Target, a bacterial NTF2 domain-containing protein: METTVEQAKEFFEHYQTMFDSGDMEAFSKLFAEPFISVRPDGSVQSMPTNKCALKFFSEVYDNWKAEGYSSFRTKDFQVTPIGKDSMLVTFTWVMLDDSQNAIREWRQSYNLLARSSSWVVITSTFHA

Starting design, a 63-residue minibinder: GLTLREVYDIVRYLLESPDDEDLREALRVARAFLNRYPEVIGEEARALSRMAYEARERLRRRR

The target site combined a helical stretch, Phe56 to Glu67, with strand residues including Arg39, Ile103, Arg104, Trp106 and Phe126, and neighbouring loops. The binder met it with helix 2, helix 3 and the connecting loop.

Nothing was measured experimentally; all structures and binding effects were computed predictions. Each trial mutated the best design so far, called the template.

## Trial 1: S49N, R56K

The S49N/R56K variant, modelled with the target, was seemingly a far weaker binder than the starting template. In binder helix 3, Ser49 had rested against target Ala66 and Glu67, while Arg56 had touched target Ile103 and hydrogen-bonded to the Glu67 backbone. No reliable complex emerged, and either mutation could have been responsible.

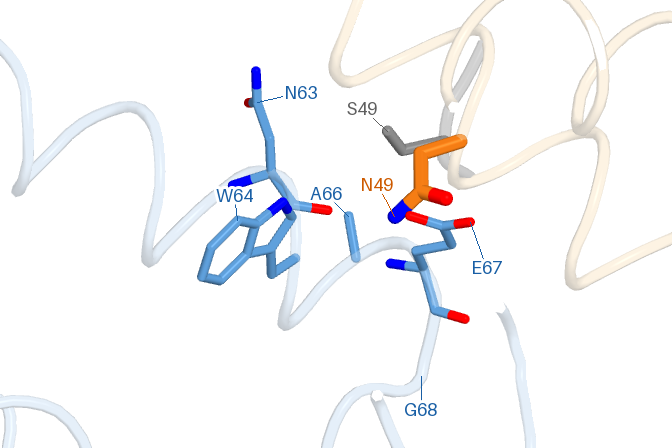
S49N overlaid on the template's pose near target Ala66 and Glu67, with the old side chain gray, the new one orange and target residues blue. Dashes in these pictures mark polar contacts in a single prediction; the text goes by what most predictions agree on, which may be fewer bonds.

## Trial 2: P38M

It seemed from the prediction that the P38M variant bound far less strongly than the template. Binder Pro38, in the loop, had nestled against target Trp106 and Phe126, its backbone hydrogen-bonding to target Trp64 and Arg104. Methionine left the placement uncertain, perhaps because proline's compact ring both shaped the loop and fitted those aromatics.

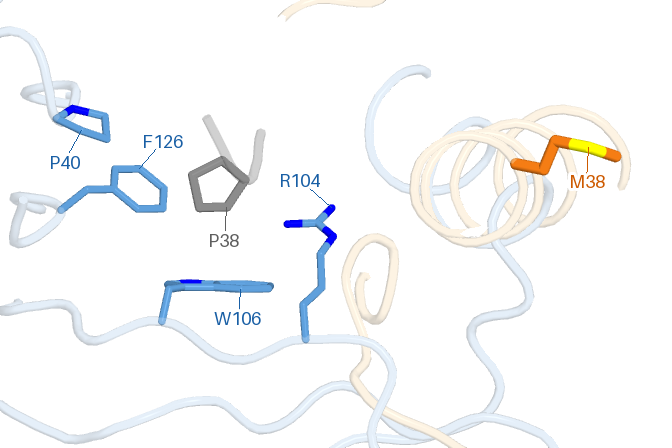
P38M overlaid on the template's pose near target Trp106 and Phe126.

## Trial 3: S49F

The S49F variant showed improved predicted binding and became the template. Where the helix 3 serine had touched target Ala66 and Glu67, phenylalanine lay against Asn63, Trp64 and Glu67. Its ring probably buried more surface, outweighing the loss of the binder loop's backbone hydrogen bonds to target Arg39 and Arg104.

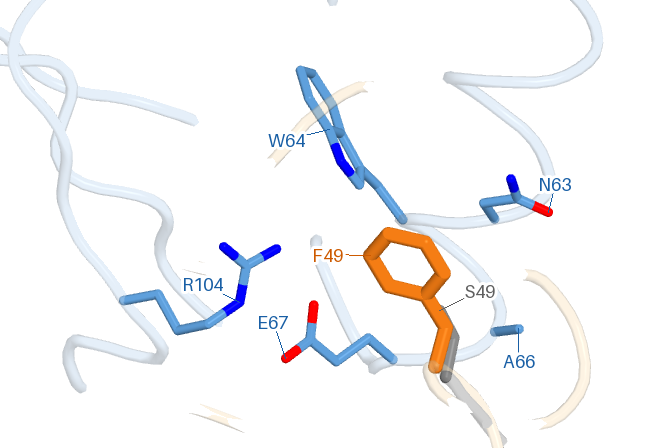
S49F beside target Asn63, Trp64 and Glu67.

## Trial 4: R46H, R50K

Per the model, R46H with R50K probably enhanced recognition of the target, and both were carried forward. In binder helix 3, His46 kept arginine's hydrogen bond to target Asn63 but dropped its contact with Asp62, while Lys50 settled against target Ala66, previously only grazed. Binder Asn35 also gained a hydrogen bond to target Arg104. Neither mutation could be credited alone.

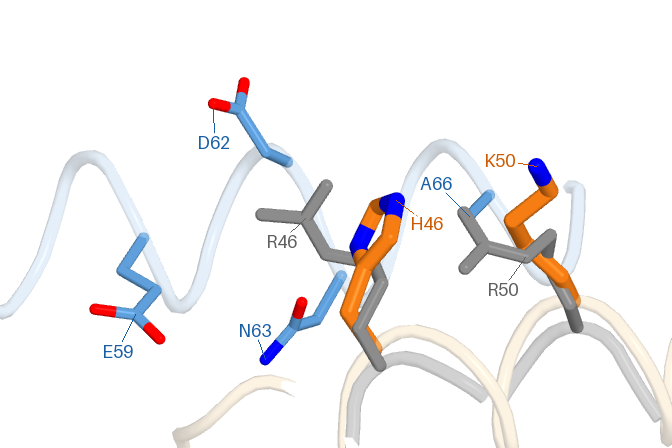
R46H and R50K beside target Asp62, Asn63 and Ala66.

## Trial 5: S17Q, D20I

In the S17Q/D20I variant, the computed association was far weaker than in the template. Neither binder Ser17, in a loop, nor Asp20, in helix 2, had steadily touched the target, so contacts did not explain why no dependable complex formed. The binder's own fold may have suffered.

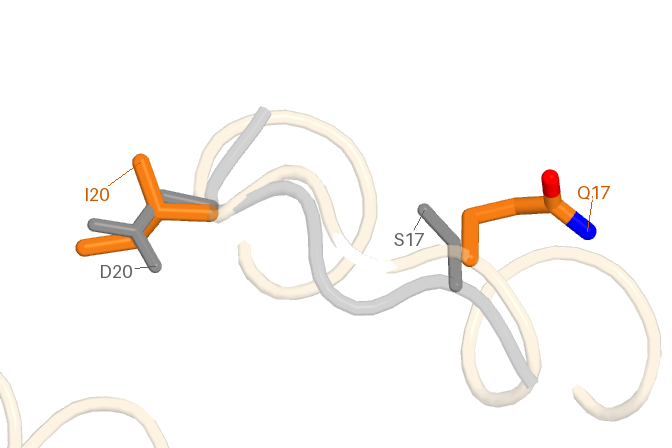
S17Q and D20I overlaid on the template's pose, with no target residue close enough to draw.

## Trial 6: R31E, R60K

Modelled in complex, the R31E/R60K variant was seemingly no different as a binder, so the template stayed. Binder Arg31, in helix 2, had only brushed target Ile103 and Arg104, and glutamate made no lasting contact. Binder position 60, in helix 3, was disengaged with either side chain.

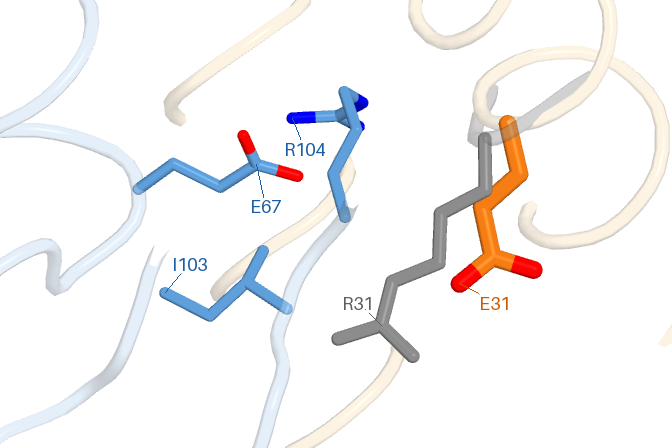
R31E near target Ile103 and Arg104.

## Trial 7: Y13R, R61A

The Y13R/R61A variant seemed, in the model, to bind about as strongly as the template and was not kept. These positions, in binder helices 1 and 3, had no stable target partner before or after.

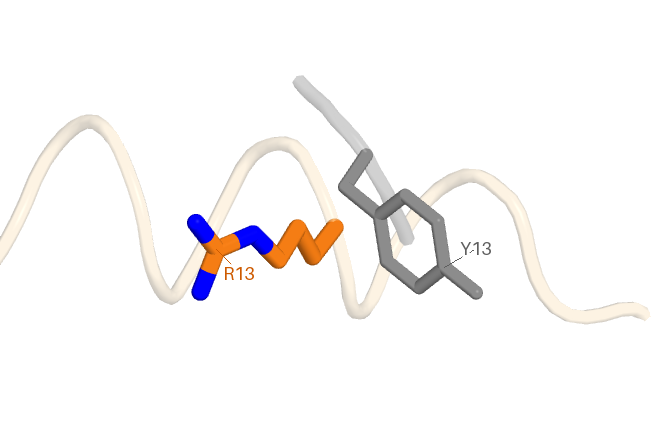
Y13R, with no target residue in drawing range.

## Trial 8: D9F, R12K

The D9F/R12K variant showed essentially unchanged predicted binding and was set aside. Both positions lay in binder helix 1, off the interface, and even the new aromatic ring found no target partner.

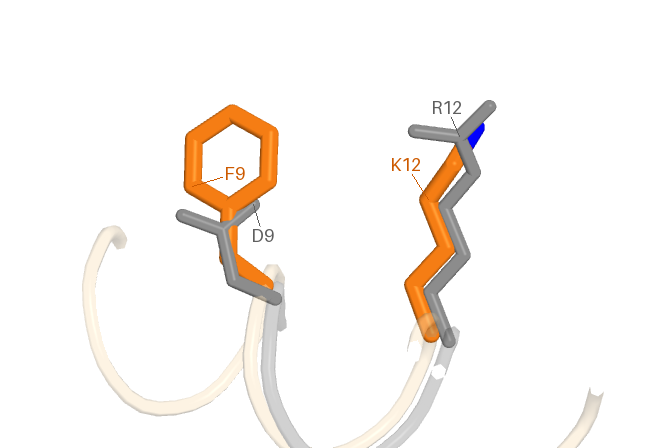
D9F and R12K, with no target residue near enough to show.

## Trial 9: H46W, R56N

Per the model, H46W with R56N probably impaired recognition severely, leaving no credible docking. In binder helix 3, His46 had hydrogen-bonded to target Asn63, and Arg56 had by now formed a salt bridge with target Asp97. Tryptophan may have been too bulky, or neutral asparagine a poor substitute for arginine.

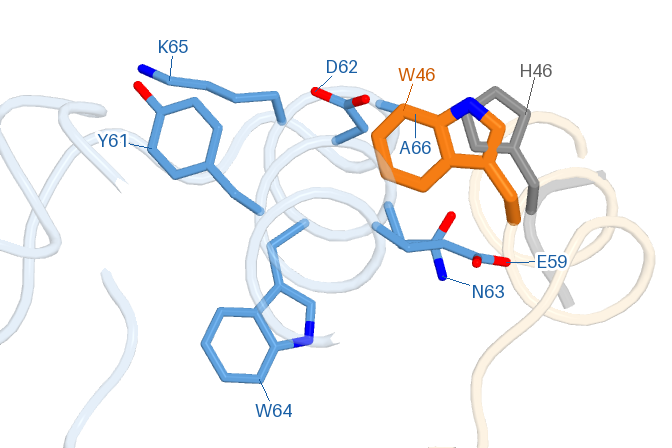
H46W overlaid on the template's pose near target Asp62, Asn63 and Ala66.

## Trial 10: Y37R, E39V

In the Y37R/E39V variant, predicted binding was far weaker than in the template, with no settled arrangement. In the binder loop, Tyr37 had leaned on target Pro40 and Asp41, and Glu39 on target Phe56, Val60, Trp64 and Phe126. Losing the flat ring, glutamate's reach or both plausibly spoiled the fit.

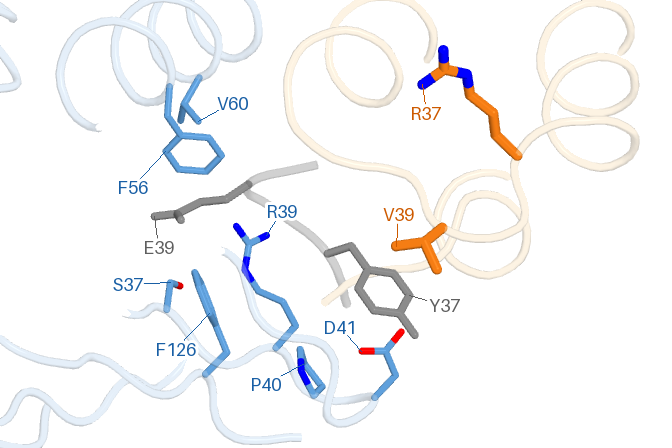
Y37R and E39V overlaid on the template's pose near target Pro40, Asp41, Phe56 and Phe126.

## Trial 11: Y13R

The Y13R variant, modelled with the target, seemed an equivalent binder and was not adopted. Neither side chain engaged the target from helix 1. Elsewhere, binder Asn35 exchanged its hydrogen bond to target Arg104 for simple packing, without evident cost.

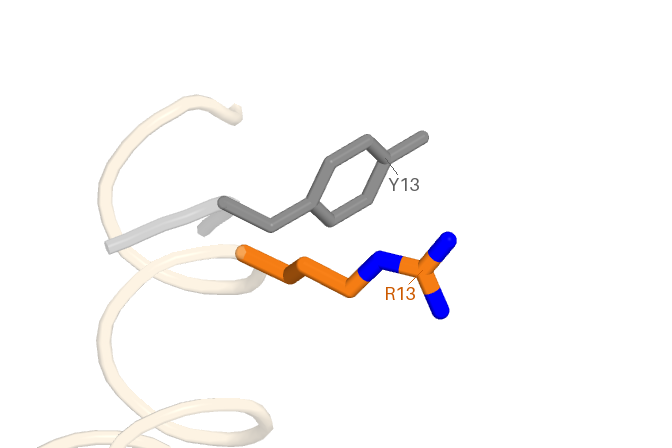
Y13R, with no target residue close enough to appear.

## Trial 12: L34R, E39A

It seemed from the model that the L34R/E39A variant bound much less strongly than the template, and its position was unresolved. Binder Leu34, in helix 2, had only skimmed target Glu67 and Arg104. Arginine there might have repelled target Arg104, while alanine at binder position 39 probably fell short of the aromatic cluster that glutamate had reached.

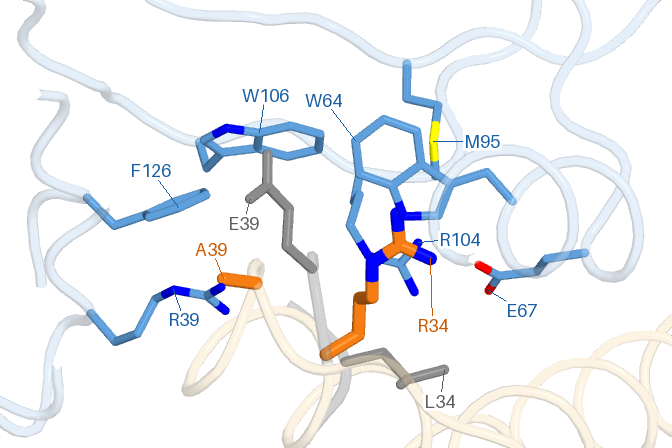
L34R and E39A overlaid on the template's pose near target Trp64, Arg104 and Phe126.

## Trial 13: N35M

The N35M variant showed greatly reduced predicted binding. In binder helix 2, methionine lay against target Arg104 without asparagine's hydrogen bond. A polar group may suit this charged neighbourhood better, but trial 11 lost the same bond harmlessly, so the contacts did not fully explain the drop.

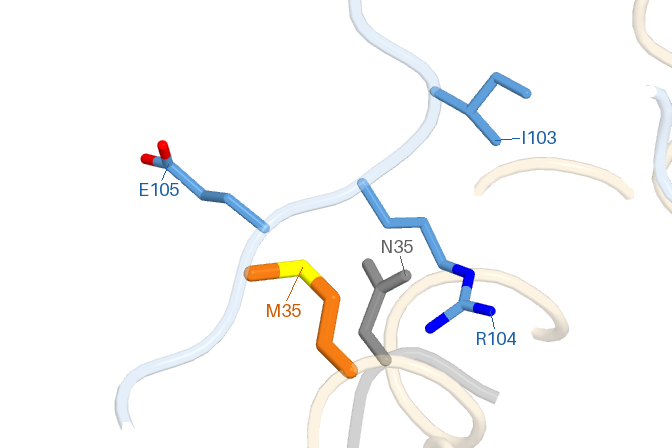
N35M beside target Ile103, Arg104 and Glu105.

## Trial 14: R31E, N35Q

Per the model, R31E with N35Q probably left recognition intact, and the template stayed. Binder Glu31 again found no steady partner, while Gln35 hydrogen-bonded to the backbone of target Glu105 instead of to Arg104. Set against methionine, this suggested that an amide suited the position.

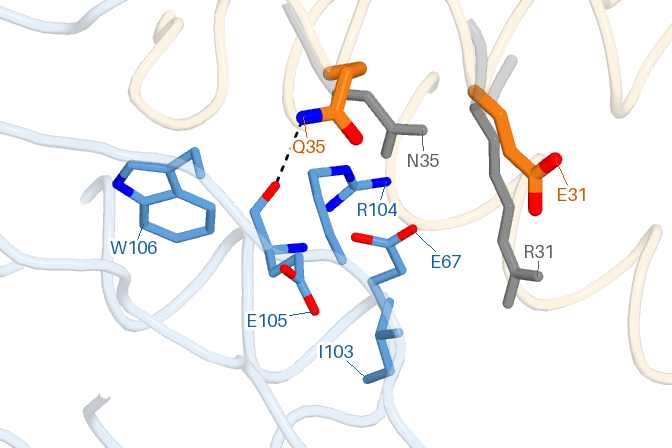
N35Q and R31E near target Ile103, Arg104 and Glu105.

## Trial 15: Y37K, H46T

In the Y37K/H46T variant, the modelled association was far weaker than in the template, with no trustworthy complex. The binder gave up both the tyrosine lying against target Pro40 and Asp41 and the histidine bonded to target Asn63. Either loss might have been decisive.

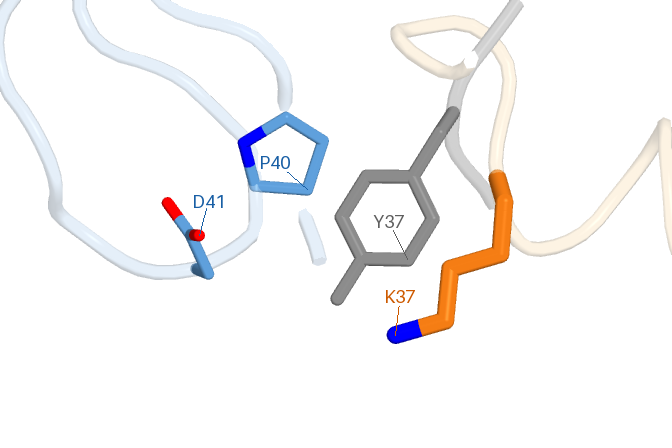
Y37K near target Pro40 and Asp41.

## Trial 16: R61A

The modelled R61A variant was seemingly no different as a binder and was not retained. Near the end of binder helix 3, neither arginine nor alanine held a target contact.

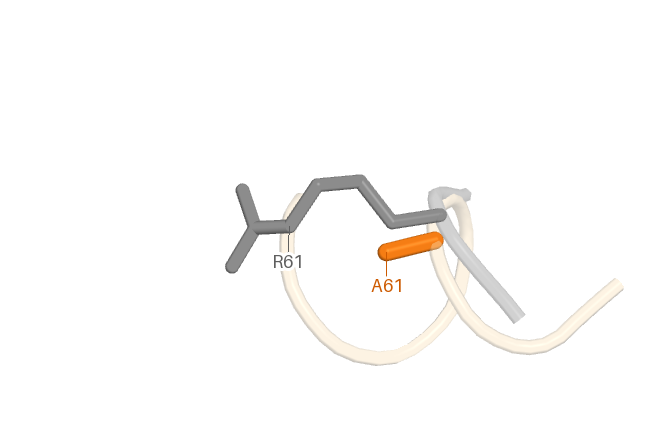
R61A, with no target residue within drawing distance.

## Trial 17: I10R

The I10R variant seemed, by prediction, to bind about as strongly as the template, which remained in place. Hydrophobic or charged, this position in binder helix 1 made no persistent target contact.

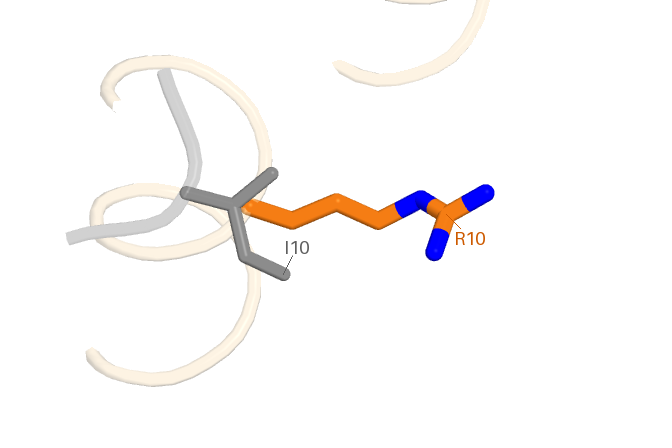
I10R, with no target residue near enough to draw.

## Trial 18: I41T, Y53H

The I41T/Y53H variant showed reduced computed binding. In the binder loop, Thr41 still touched target Phe56 and Glu59. In helix 3, His53 kept tyrosine's contacts with target Glu67 and Gly68 and added a hydrogen bond to the Glu67 backbone. The smaller, more polar pair may have buried less hydrophobic surface.

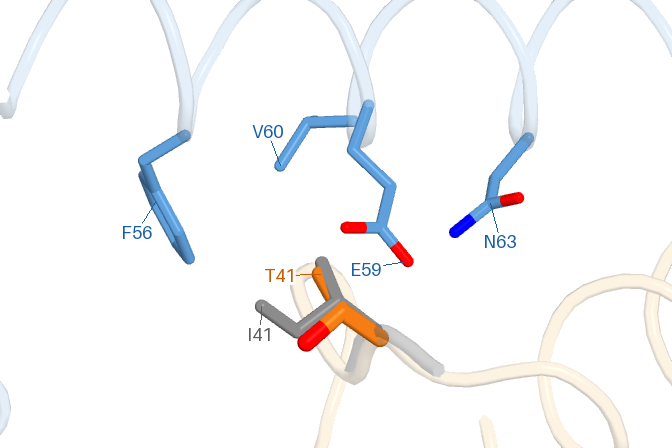
I41T beside target Phe56, Glu59 and Val60.

## Trial 19: F49R

Per the model, F49R probably impaired recognition heavily, yielding no convincing complex. Binder Phe49 had covered target Asn63, Trp64 and Glu67. Despite the nearby glutamate, a long, charged side chain apparently could not replace the ring beside tryptophan.

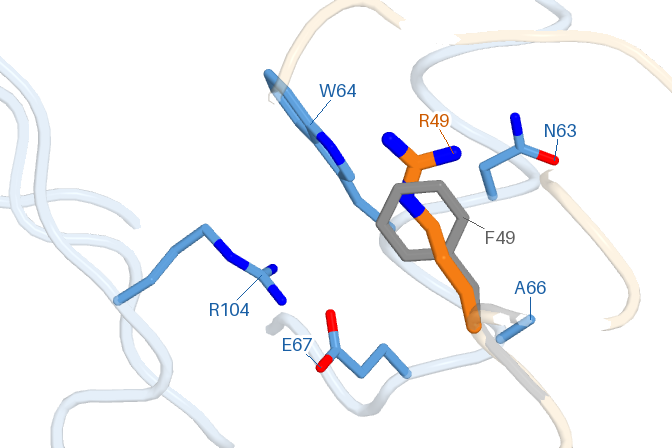
F49R overlaid on the template's pose near target Asn63, Trp64 and Glu67.

## The final design

The best design came from trial 4. It carried S49F, R46H and R50K and was predicted to bind far better than the start.

Final sequence: GLTLREVYDIVRYLLESPDDEDLREALRVARAFLNRYPEVIGEEAHALFKMAYEARERLRRRR

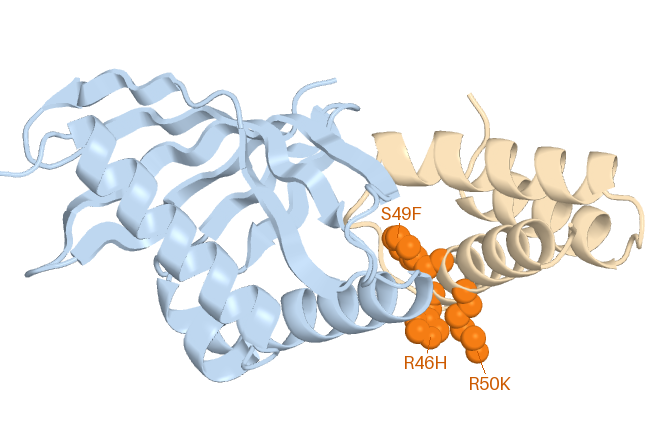
The final complex, with the target pale blue, the binder pale orange and the side chains changed by R46H, S49F and R50K as orange spheres.

## What the target wanted

The predictions favored a binder loop fitted closely to target Phe56, Trp64, Trp106 and Phe126. Proline at binder position 38 had the most direct support, while the case for aromatic Tyr37, long Glu39 and hydrophobic Ile41 rested on paired mutations.

On binder helix 3, they favored an aromatic ring at 49 against target Trp64, and His46 together with Lys50 along target Asn63 and Ala66. Binder Tyr53 and Arg56 looked worth keeping, though neither was mutated alone. On helix 2, an amide seemed to suit position 35, near target Arg104.

Changes to avoid, by prediction, were methionine at binder position 35 or 38, arginine at 49, and the S17Q/D20I pair, despite its lack of target contacts. The substitutions tried at binder positions 9, 10, 12, 13, 31, 60 and 61 made little predicted difference.